The target is a phage endonuclease from Lacticaseibacillus, possibly a single domain of it.

Target sequence: MMVDKETWLDVDGYEGLYKVSSLGNVSTTRRQGTTGKPLKPILENTGYFSVRLCKYGHTKKYYVHRLVAAAFLGFYPLMQVNHKNEVRNDNRISNLEWVTPKNNCNYGNHNSRMAATNRGGKKWVIQYDLKGNKINCYKILHDAALAVGGNAINISRAARGTRNRKTAYGYVWRYE

Starting binder sequence: MSLEERLDQLQDQYDETMAQIFEARAEQARGGSEATADRLSVLFTRAQDLRRQIKEVERLMEQ

This is the structural model for those sequences.
């Protein structure tokens, strides 16, 4: 029988303060970087778990699934996360995935493809996973940067192929 | 080595690490082993460290 091993990673932006696990648990961090006291999650009306995290005297509320996704699934900050079994408080990494927005990638008039390419000099930015699956499409480069919490210049370098680079932040990028 | 070259190195290492995570997660989904779970733990930790290094190099490049 397969047993899920619980891996603990730092919560991004809260290094040394809080950790999040592959099973959806959140704890404080001890001085030596090990897990400390577990946090009791808040069950929101929506069925999602949340926790309150404090840094420098400021408290903010976070959905646990977003903390798990950010720690384990890659560069994330504005991408949507789906619960595969539709249980909104089941935040194991095995149950979480990125949402692929179908409407964002519908593009173009077939008869005006050349005109669309020259339309104001702006091109769509297409995001793929490393296996070649289309993840999302962005009209504006800045929105791609926000979606992954990255730098627009680095994404543009990958999309243009600068220095033979095709990837940034663990995704393949192309202009279309 | 320039910062841009360092960033390229880190992102190549990150791509490799994420590909290995993808493979190991697929193996675990098929009824993997304790060894698969141990490997995933190491890979997740490495990926997080690489993400931090990528962000730090980008910060330095913006100065």
């Amino acid at each position: 029988m397969m047993v899920d091993k619980e891996t603990w990673l730092d919560v991004d932006g809260y290094e040394g303060l809080y950790k999040v696990s592959s099973l959806g648990n959140v704890s404080t961090t001890r001085r030596q970087g090990t897990t400390g006291k577990p946090l009791k999650p808040i069950l929101e009306n929506t069925g999602y778990f949340s926790v309150r995290l404090c840094k420098y005297g400021h408290t903010k509320k976070y959905y646990v699934h977003r903390l798990v996704a950010a720690a384990f699934l890659g560069f994330y900050p504005l991408m949507q996360v789906n619960h595969k079994n539709e249980v909104r408080n089941d935040n194991r990494i095995s149950n979480l995935e990125w949402v692929t927005p179908k409407n964002n990638c519908n593009y173009g008039n077939h008869n005006s493809r050349m005109a669309a390419t020259n339309r104001g000099g702006k091109k769509w930015v297409i995001q793929y996973d490393l296996k070649g699956n289309k993840i999302n499409c962005y009209k504006i480069l800045h929105d791609a940067a926000l979606a992954v919490g990255g730098n627009a210049i680095n994404i543009s370098r990958a999309a243009r192929g600068t220095r033979n680079r095709k990837t940034a932040y663990g995704y393949v990028w192309r202009y279309e | 080595m320039s910062l841009e070259e360092r960033l390229d190195q880190l992102q190549d290492q990150y791509d490799e690490t994420m590909a290995q995570i993808f493979e190991a997660r697929a193996e675990q989904a098929r009824g993997g082993s304790e060894a698969t779970a141990d490997r995933l733990s190491v890979l997740f930790t490495r990926a997080q460290d690489l993400r931090r290094q990528i962000k730090e190099v980008e910060r330095l490049m913006e100065q």

Every structure and effect described here comes from computational prediction, not measurement.

True or false: E5->I is predicted to boost the binder's affinity for the target. False; predicted affinity falls sharply. In the binder's first helix, E5 forms a salt bridge with target R163, whereas isoleucine finds no stable partner. Losing a negative charge beside this arginine may contribute to the drop. The starting design remains the parent sequence, the one on which the next step builds.

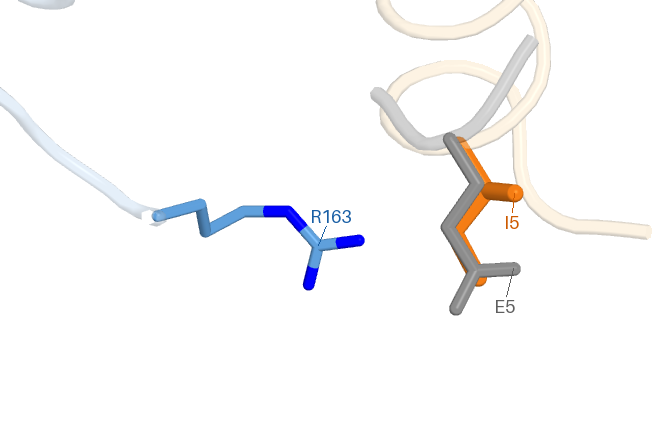
E5->I beside target R163, with the old side chain in gray, the new one in orange and target residues in blue. Throughout, dashed lines are the polar contacts of just the one model drawn; the discussion ignores those that don't recur across predictions.

Is predicted binding better after E58->D, or not? Better, yes. At this position in the second helix, both acids hydrogen-bond to target N154 and Y169 and rest against the tyrosine. Aspartate is one carbon shorter, which may draw the surfaces closer: binder L7 now meets target N154, and binder I54 meets target Y169. The substitution joins the parent sequence.

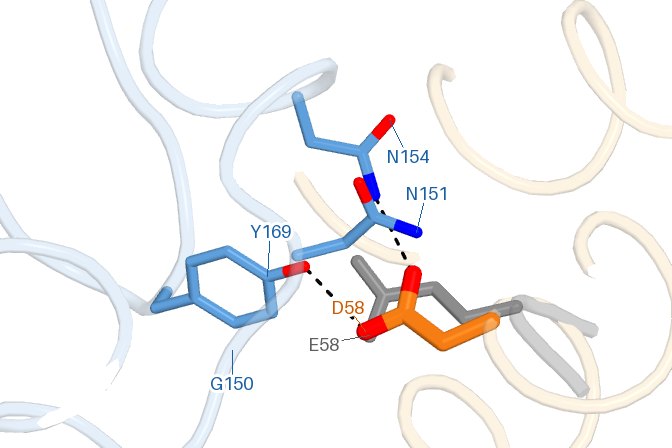
E58->D among target G150, N151, N154 and Y169.

Does E4->K/F22->M/A37->G make this a better binder in the prediction? No, a much worse one. In the first helix, lysine gives up the salt bridge from binder E4 to target R157 and brings a positive charge to an arginine-rich patch. Methionine loses the contact of binder F22 with target K131, and glycine in the second helix only grazes target K5. The charge reversal is a plausible cause, but the three effects cannot be separated. None is kept.

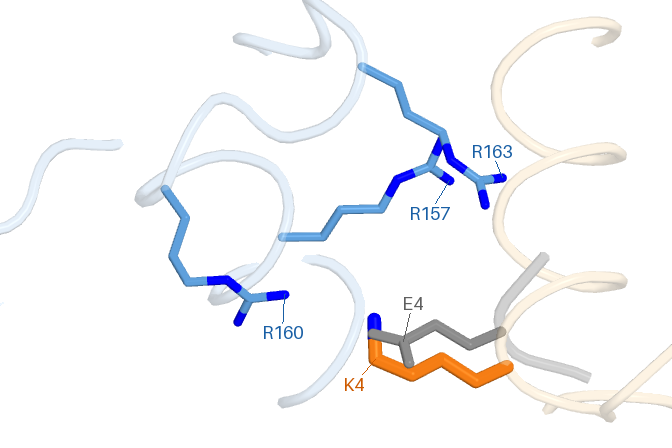
E4->K near target R157, R160 and R163.

True or false: F44->Y would raise the binder's computed affinity. False; it stays about level. Either ring, projecting from the second helix, lies against target F72 and I93. This hydrophobic patch seems to need the ring and to be indifferent to the added hydroxyl. The parent sequence keeps F44.

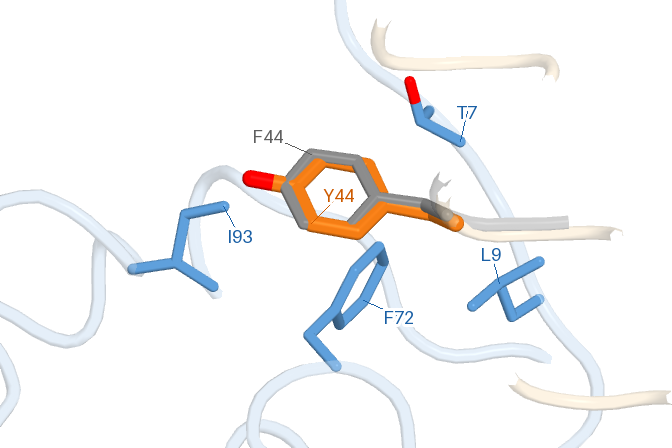
F44->Y with target T7, L9, F72 and I93.

Is modelled binding better after Q11->L/S41->F/D58->E, or not? Not. It is far worse. In the first helix, binder Q11 hydrogen-bonds to the backbone of target Y169; leucine touches target N154, R165 and Y169 but cannot make that bond. In the second helix, phenylalanine likewise stays against target T7 without the serine's hydrogen bond. Position 58 also returns to the less favored glutamate, so the lost polar bonds may be only part of the explanation. The parent sequence is unchanged.

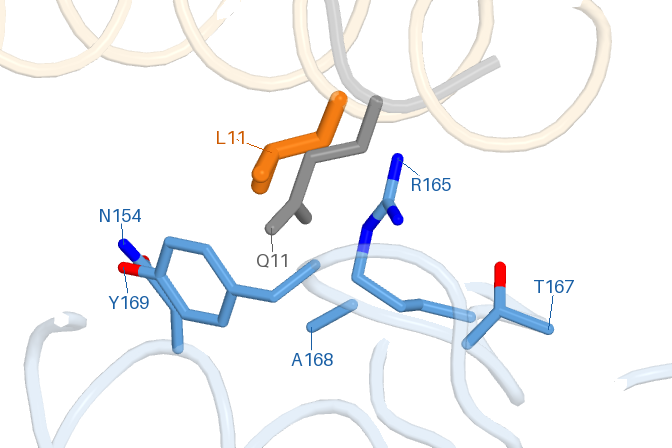
Q11->L among target N154, R165, T167, A168 and Y169.

Does D15->S make for a better predicted binder? No, a far worse one. Serine preserves the hydrogen bond from this first-helix position to target T167 but no longer fits snugly against that residue. It also removes a negative charge near target R165, which binder D15 pairs with in the starting design. Lost bulk, lost charge or both could be responsible, and D15 stays.

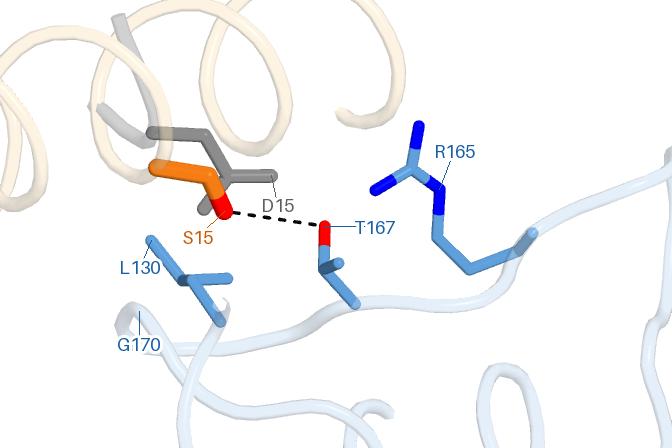
D15->S with target L130, R165, T167 and G170.

True or false: D12->G/S41->A/E62->K is expected to strengthen binding. False; predicted affinity drops steeply. Glycine removes the salt bridge from binder D12 to target R165 and may loosen the first helix. Alanine still touches target T7 but has no hydroxyl to bond with it, and lysine at the end of the second helix loses the hydrogen bond from binder E62 to target N151. Any of these losses could matter, and all three substitutions are dropped.

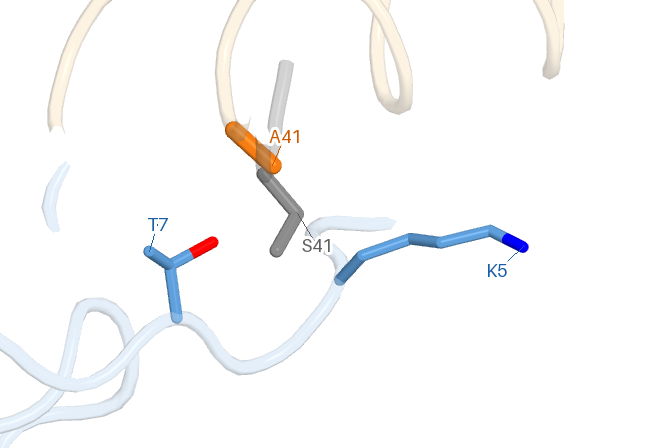
S41->A beside target K5 and T7.

Is computed binding better after E4->I/F22->A/R51->K, or not? Not. It is much worse. Isoleucine cannot form the salt bridge to target R157, and alanine does not reach target K131. In the second helix, binder R51 hydrogen-bonds to the backbone of target A71 and lies along G74 and F75. Lysine stays against target F75 but bonds to the backbone of A70 and G74 instead. Whether that alternative is adequate is obscured by the other two substitutions. The parent sequence stands.

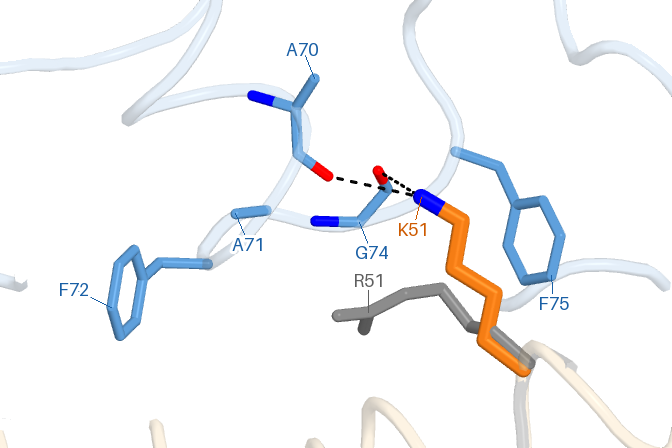
R51->K with target A70, A71, F72, G74 and F75.

Does D58->N improve the binder's predicted hold on the target? No, it greatly weakens it. Asparagine is nearly the same size as aspartate, yet it keeps neither hydrogen bond to target N154 and Y169. The binder shifts position, bringing its M18 against target L73 and G74 and breaking the salt bridge from its E4 to target R157. This site appears to need a carboxylate, a stronger hydrogen-bond acceptor than an amide. D58 is retained.

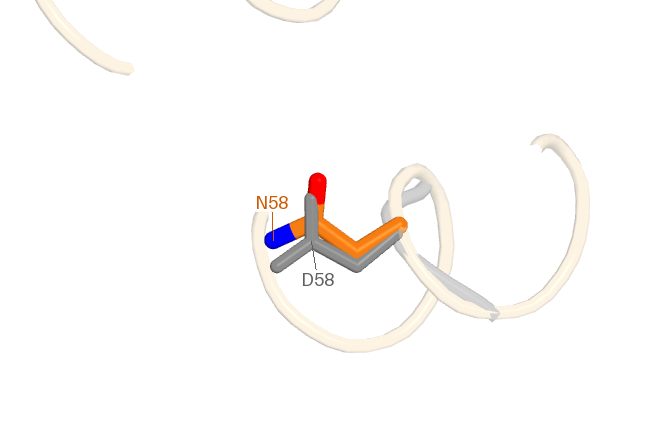
D58->N, with the old binder superimposed on the new pose and no target residue near enough to draw.

True or false: D15->Q would boost modelled affinity. False; it goes down a long way. Glutamine keeps the hydrogen bond to target T167 and also reaches target L130, but binder Q11 loses its bond to the backbone of target Y169. A smaller and a larger neutral residue have now both fared badly while still bonding to target T167, which suggests that aspartate's charge or exact fit matters. The parent sequence keeps D15.

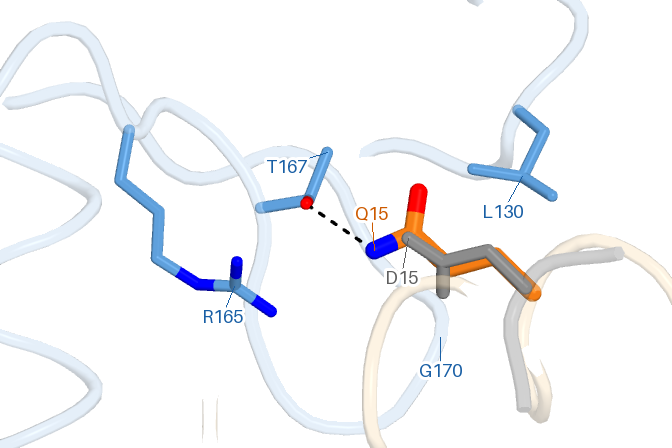
D15->Q with target L130, R165, T167 and G170.

Is binding predicted to be better after D8->A/F22->L/D38->H, or not? Not. It is far worse. Alanine in the first helix forfeits salt bridges to target R163 and R165, leucine loses touch with target K131, and histidine in the second helix gives up the salt bridge to target K5. The losses are spread across the interface, and this step cannot show which are costly. None of the substitutions goes forward.

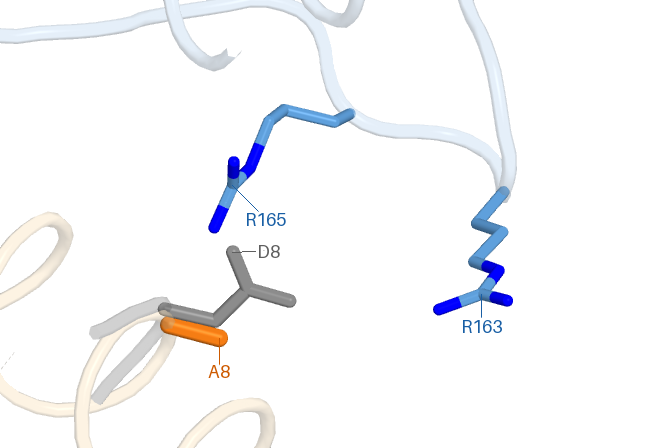
D8->A beside target R163 and R165.

Does L7->D/F44->Y/R52->H make this a better binder in the model? Yes, it does. Aspartate in the first helix only brushes target N154, where leucine made fuller contact. Tyrosine stays against target F72 and I93, and histidine in the second helix replaces a salt bridge to target D10 with simple contact.

These local changes do not explain the gain. A subtle reseating might, since binder M18 now meets target L73, binder Q28 hydrogen-bonds to target D4, and binder D58 touches target N151. F44->Y alone made no clear difference, so at least one of its companions is probably involved. All three enter the parent sequence.

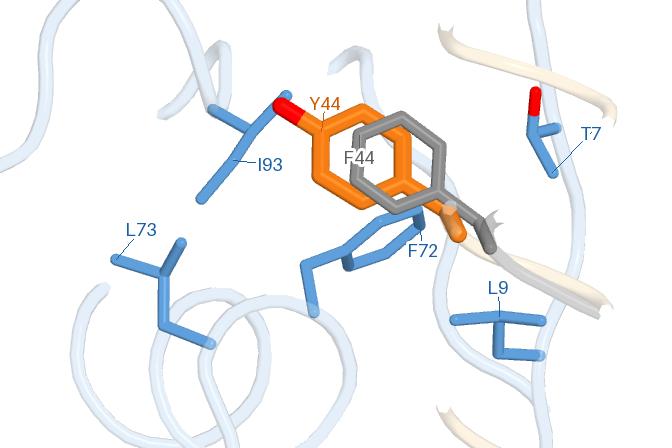
F44->Y with target T7, L9, F72, L73 and I93.

True or false: R25->L/R51->S/E62->A is predicted to increase affinity. False; predicted affinity falls heavily. Binder R25, late in the first helix, lies against target L73 and hydrogen-bonds to the backbone of target I93 and L96; leucine keeps only a faint contact with L73. Serine at 51 still touches target F75 but loses the bond to the A71 backbone. Binder E62 was hardly engaged with target N151, so the two arginines are the likelier losses. The parent sequence is left as it is.

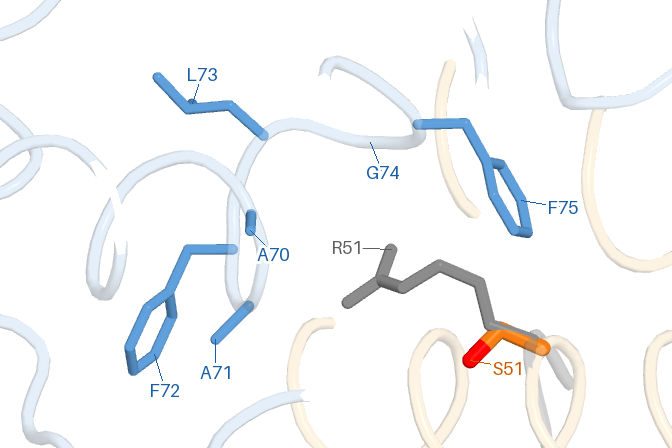
R51->S beside the target stretch from A70 to F75.

Is modelled binding better after M18->V/Q48->I/R51->Y, or not? Not. It is much worse. The binder settles in a different position, with residue 18 moving from target L73 to L78 and L130. In the second helix, binder Q48 had touched target L9 and D10 and bonded to the D10 backbone, whereas isoleucine sits against target F75 and P77. Tyrosine at 51 bonds to the backbone of target V148 and G149 in place of A71. The new contacts apparently fail to make up for the old polar anchors, and the set is discarded.

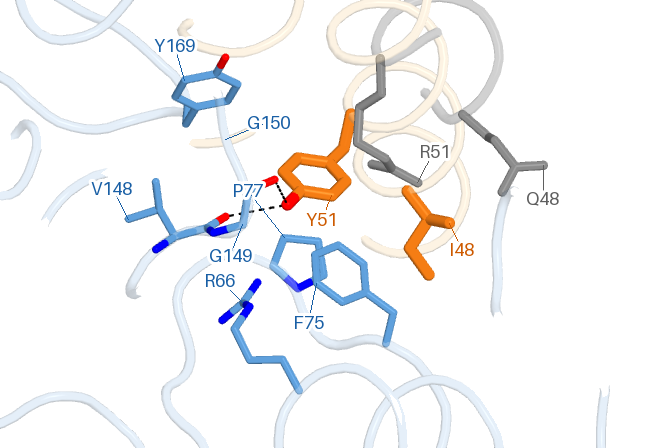
R51->Y and Q48->I with target R66, F75, P77, V148, G149, G150 and Y169.

Does F22->L/R25->Q/K55->Q give a better predicted binder? No, a worse one. Binder F22 rests on target L73 in this parent sequence, while leucine merely skims target K131. Glutamine at 25 loses the backbone bonds to target I93 and L96. Glutamine at 55, in the second helix, loses both a salt bridge to target D12 and contact with target F75. A looser grip around target L73 and F75 is a reasonable, shared explanation. None of the three is adopted.

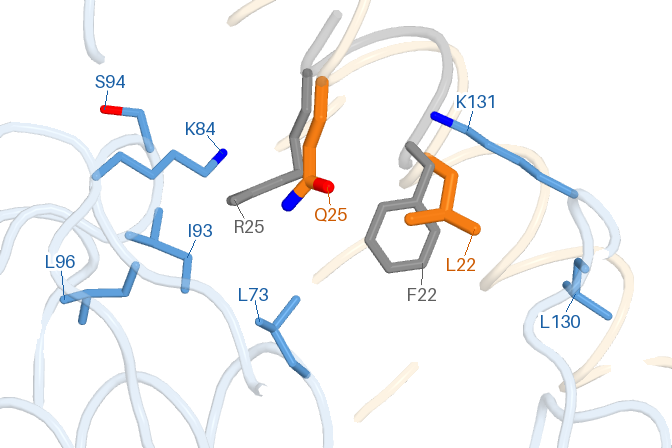
R25->Q and F22->L with target L73, K84, I93, S94, L96, L130 and K131.

True or false: Y44->R would boost computed affinity. False; it plunges. The prediction no longer places the binder reliably, so there are no new contacts to interpret. Tyrosine covers target F72 and I93, as phenylalanine did, and a flexible, charged arginine is probably a poor match for that hydrophobic surface. Y44 stays.

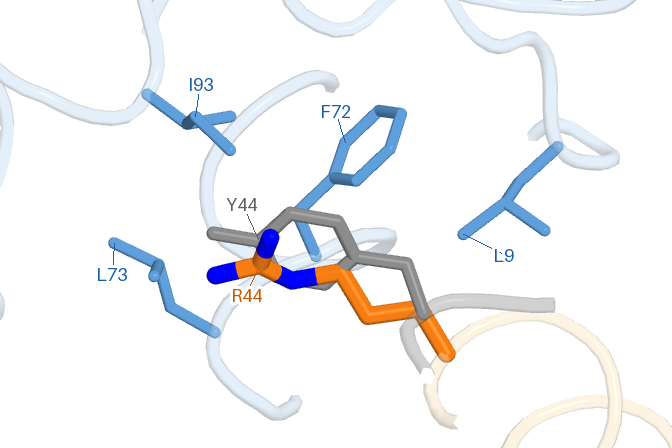
Y44->R with target L9, F72, L73 and I93.

Is predicted binding better after D8->H, or not? Not better; essentially unchanged. Histidine makes only glancing contact with target R163 and R165, where aspartate formed salt bridges, and the bridge from binder E5 to target R163 goes too. The contacts do not explain this tolerance. It cautions against blaming D8->A for its group's decline, or the lost bridge alone for the result of E5->I. The parent sequence keeps D8.

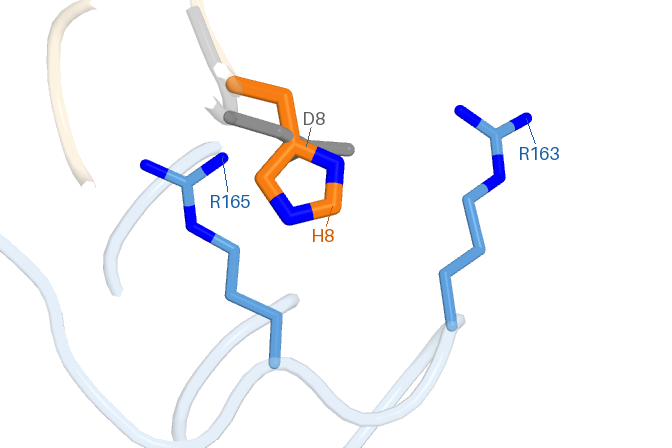
D8->H beside target R163 and R165.

Does R25->E make this a better binder in the prediction? No, a far worse one. Arginine sits near the like charge of target K84, so an acid might seem attractive, but glutamate finds no lasting contact. It cannot donate hydrogen bonds to the backbone of target I93 and L96, and it loses the contact with target L73. Those interactions seem to outweigh any repulsion from the lysine, and R25 remains.

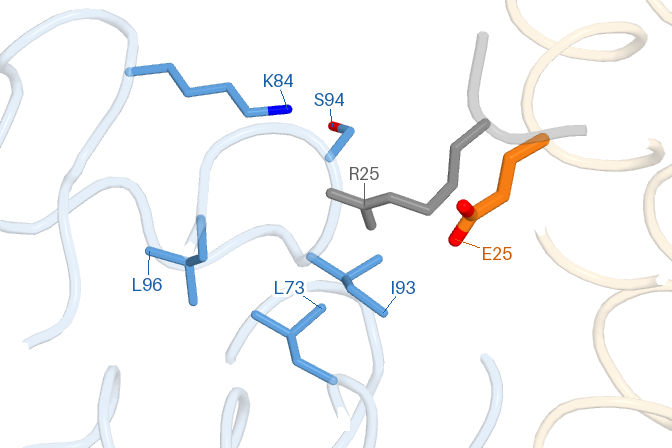
R25->E with target L73, K84, I93, S94 and L96.

True or false: Q11->L/S41->P/D58->E is expected to raise affinity. False; predicted affinity goes down. Leucine again loses the bond to the backbone of target Y169. Proline touches target T7 without hydrogen-bonding to it and may strain the second helix. Glutamate keeps the bonds to target N154 and Y169 but not the contact with N151, and binder E4 and E5 lose their salt bridges. No single cause is isolated, and the set is not kept.

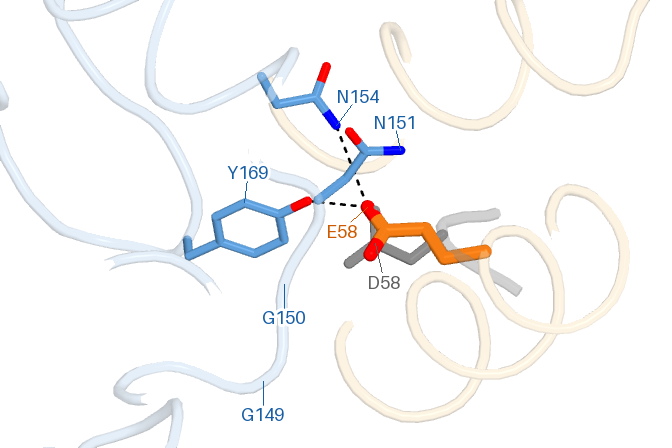
D58->E among target G149, G150, N151, N154 and Y169.

The best design overall carries L7->D/F44->Y/R52->H/E58->D. It has a confidently modelled interface and is predicted to bind better than the starting design.

Final binder sequence: MSLEERDDQLQDQYDETMAQIFEARAEQARGGSEATADRLSVLYTRAQDLRHQIKEVDRLMEQ

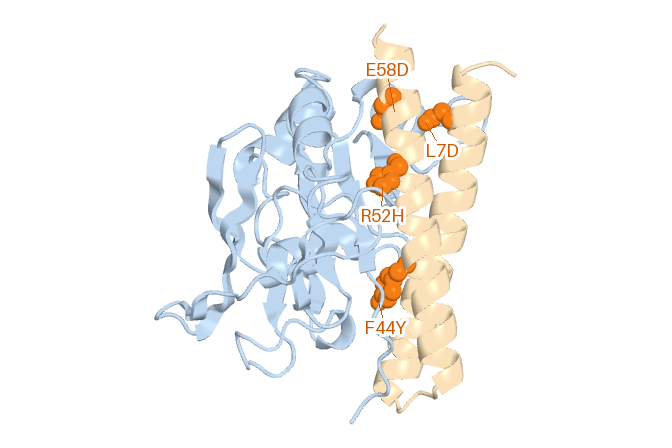
The whole final complex, with the target in pale blue, the binder in pale orange and side chains that differ from the start as orange spheres.

Against this target, the predictions favor a binder that combines an aromatic anchor with well-placed polar side chains. Single substitutions give the clearest evidence. Binder position 44 needs a ring, phenylalanine or tyrosine, over target F72 and I93. Position 58 does best with aspartate facing target N154 and Y169, ahead of glutamate and far ahead of asparagine. Position 15 favors aspartate beside target T167, position 25 favors arginine reaching the backbone of target I93 and L96, and position 5 prefers glutamate to isoleucine near target R163.

Grouped substitutions suggest, less firmly, keeping binder E4 near target R157 and preserving the hydrogen bonds made by binder Q11, S41, Q48 and R51. Binder D7 and H52 are supported only as a set with Y44, while position 8 tolerates histidine.

The predictions disfavor arginine on the hydrophobic patch, neutral replacements for the acids at binder positions 5, 15 and 58, and reversing the charge at 25 on the strength of one nearby lysine. Sets that trade hydrogen-bonding side chains for hydrophobic ones also fare poorly, even when the replacements find new surface to touch.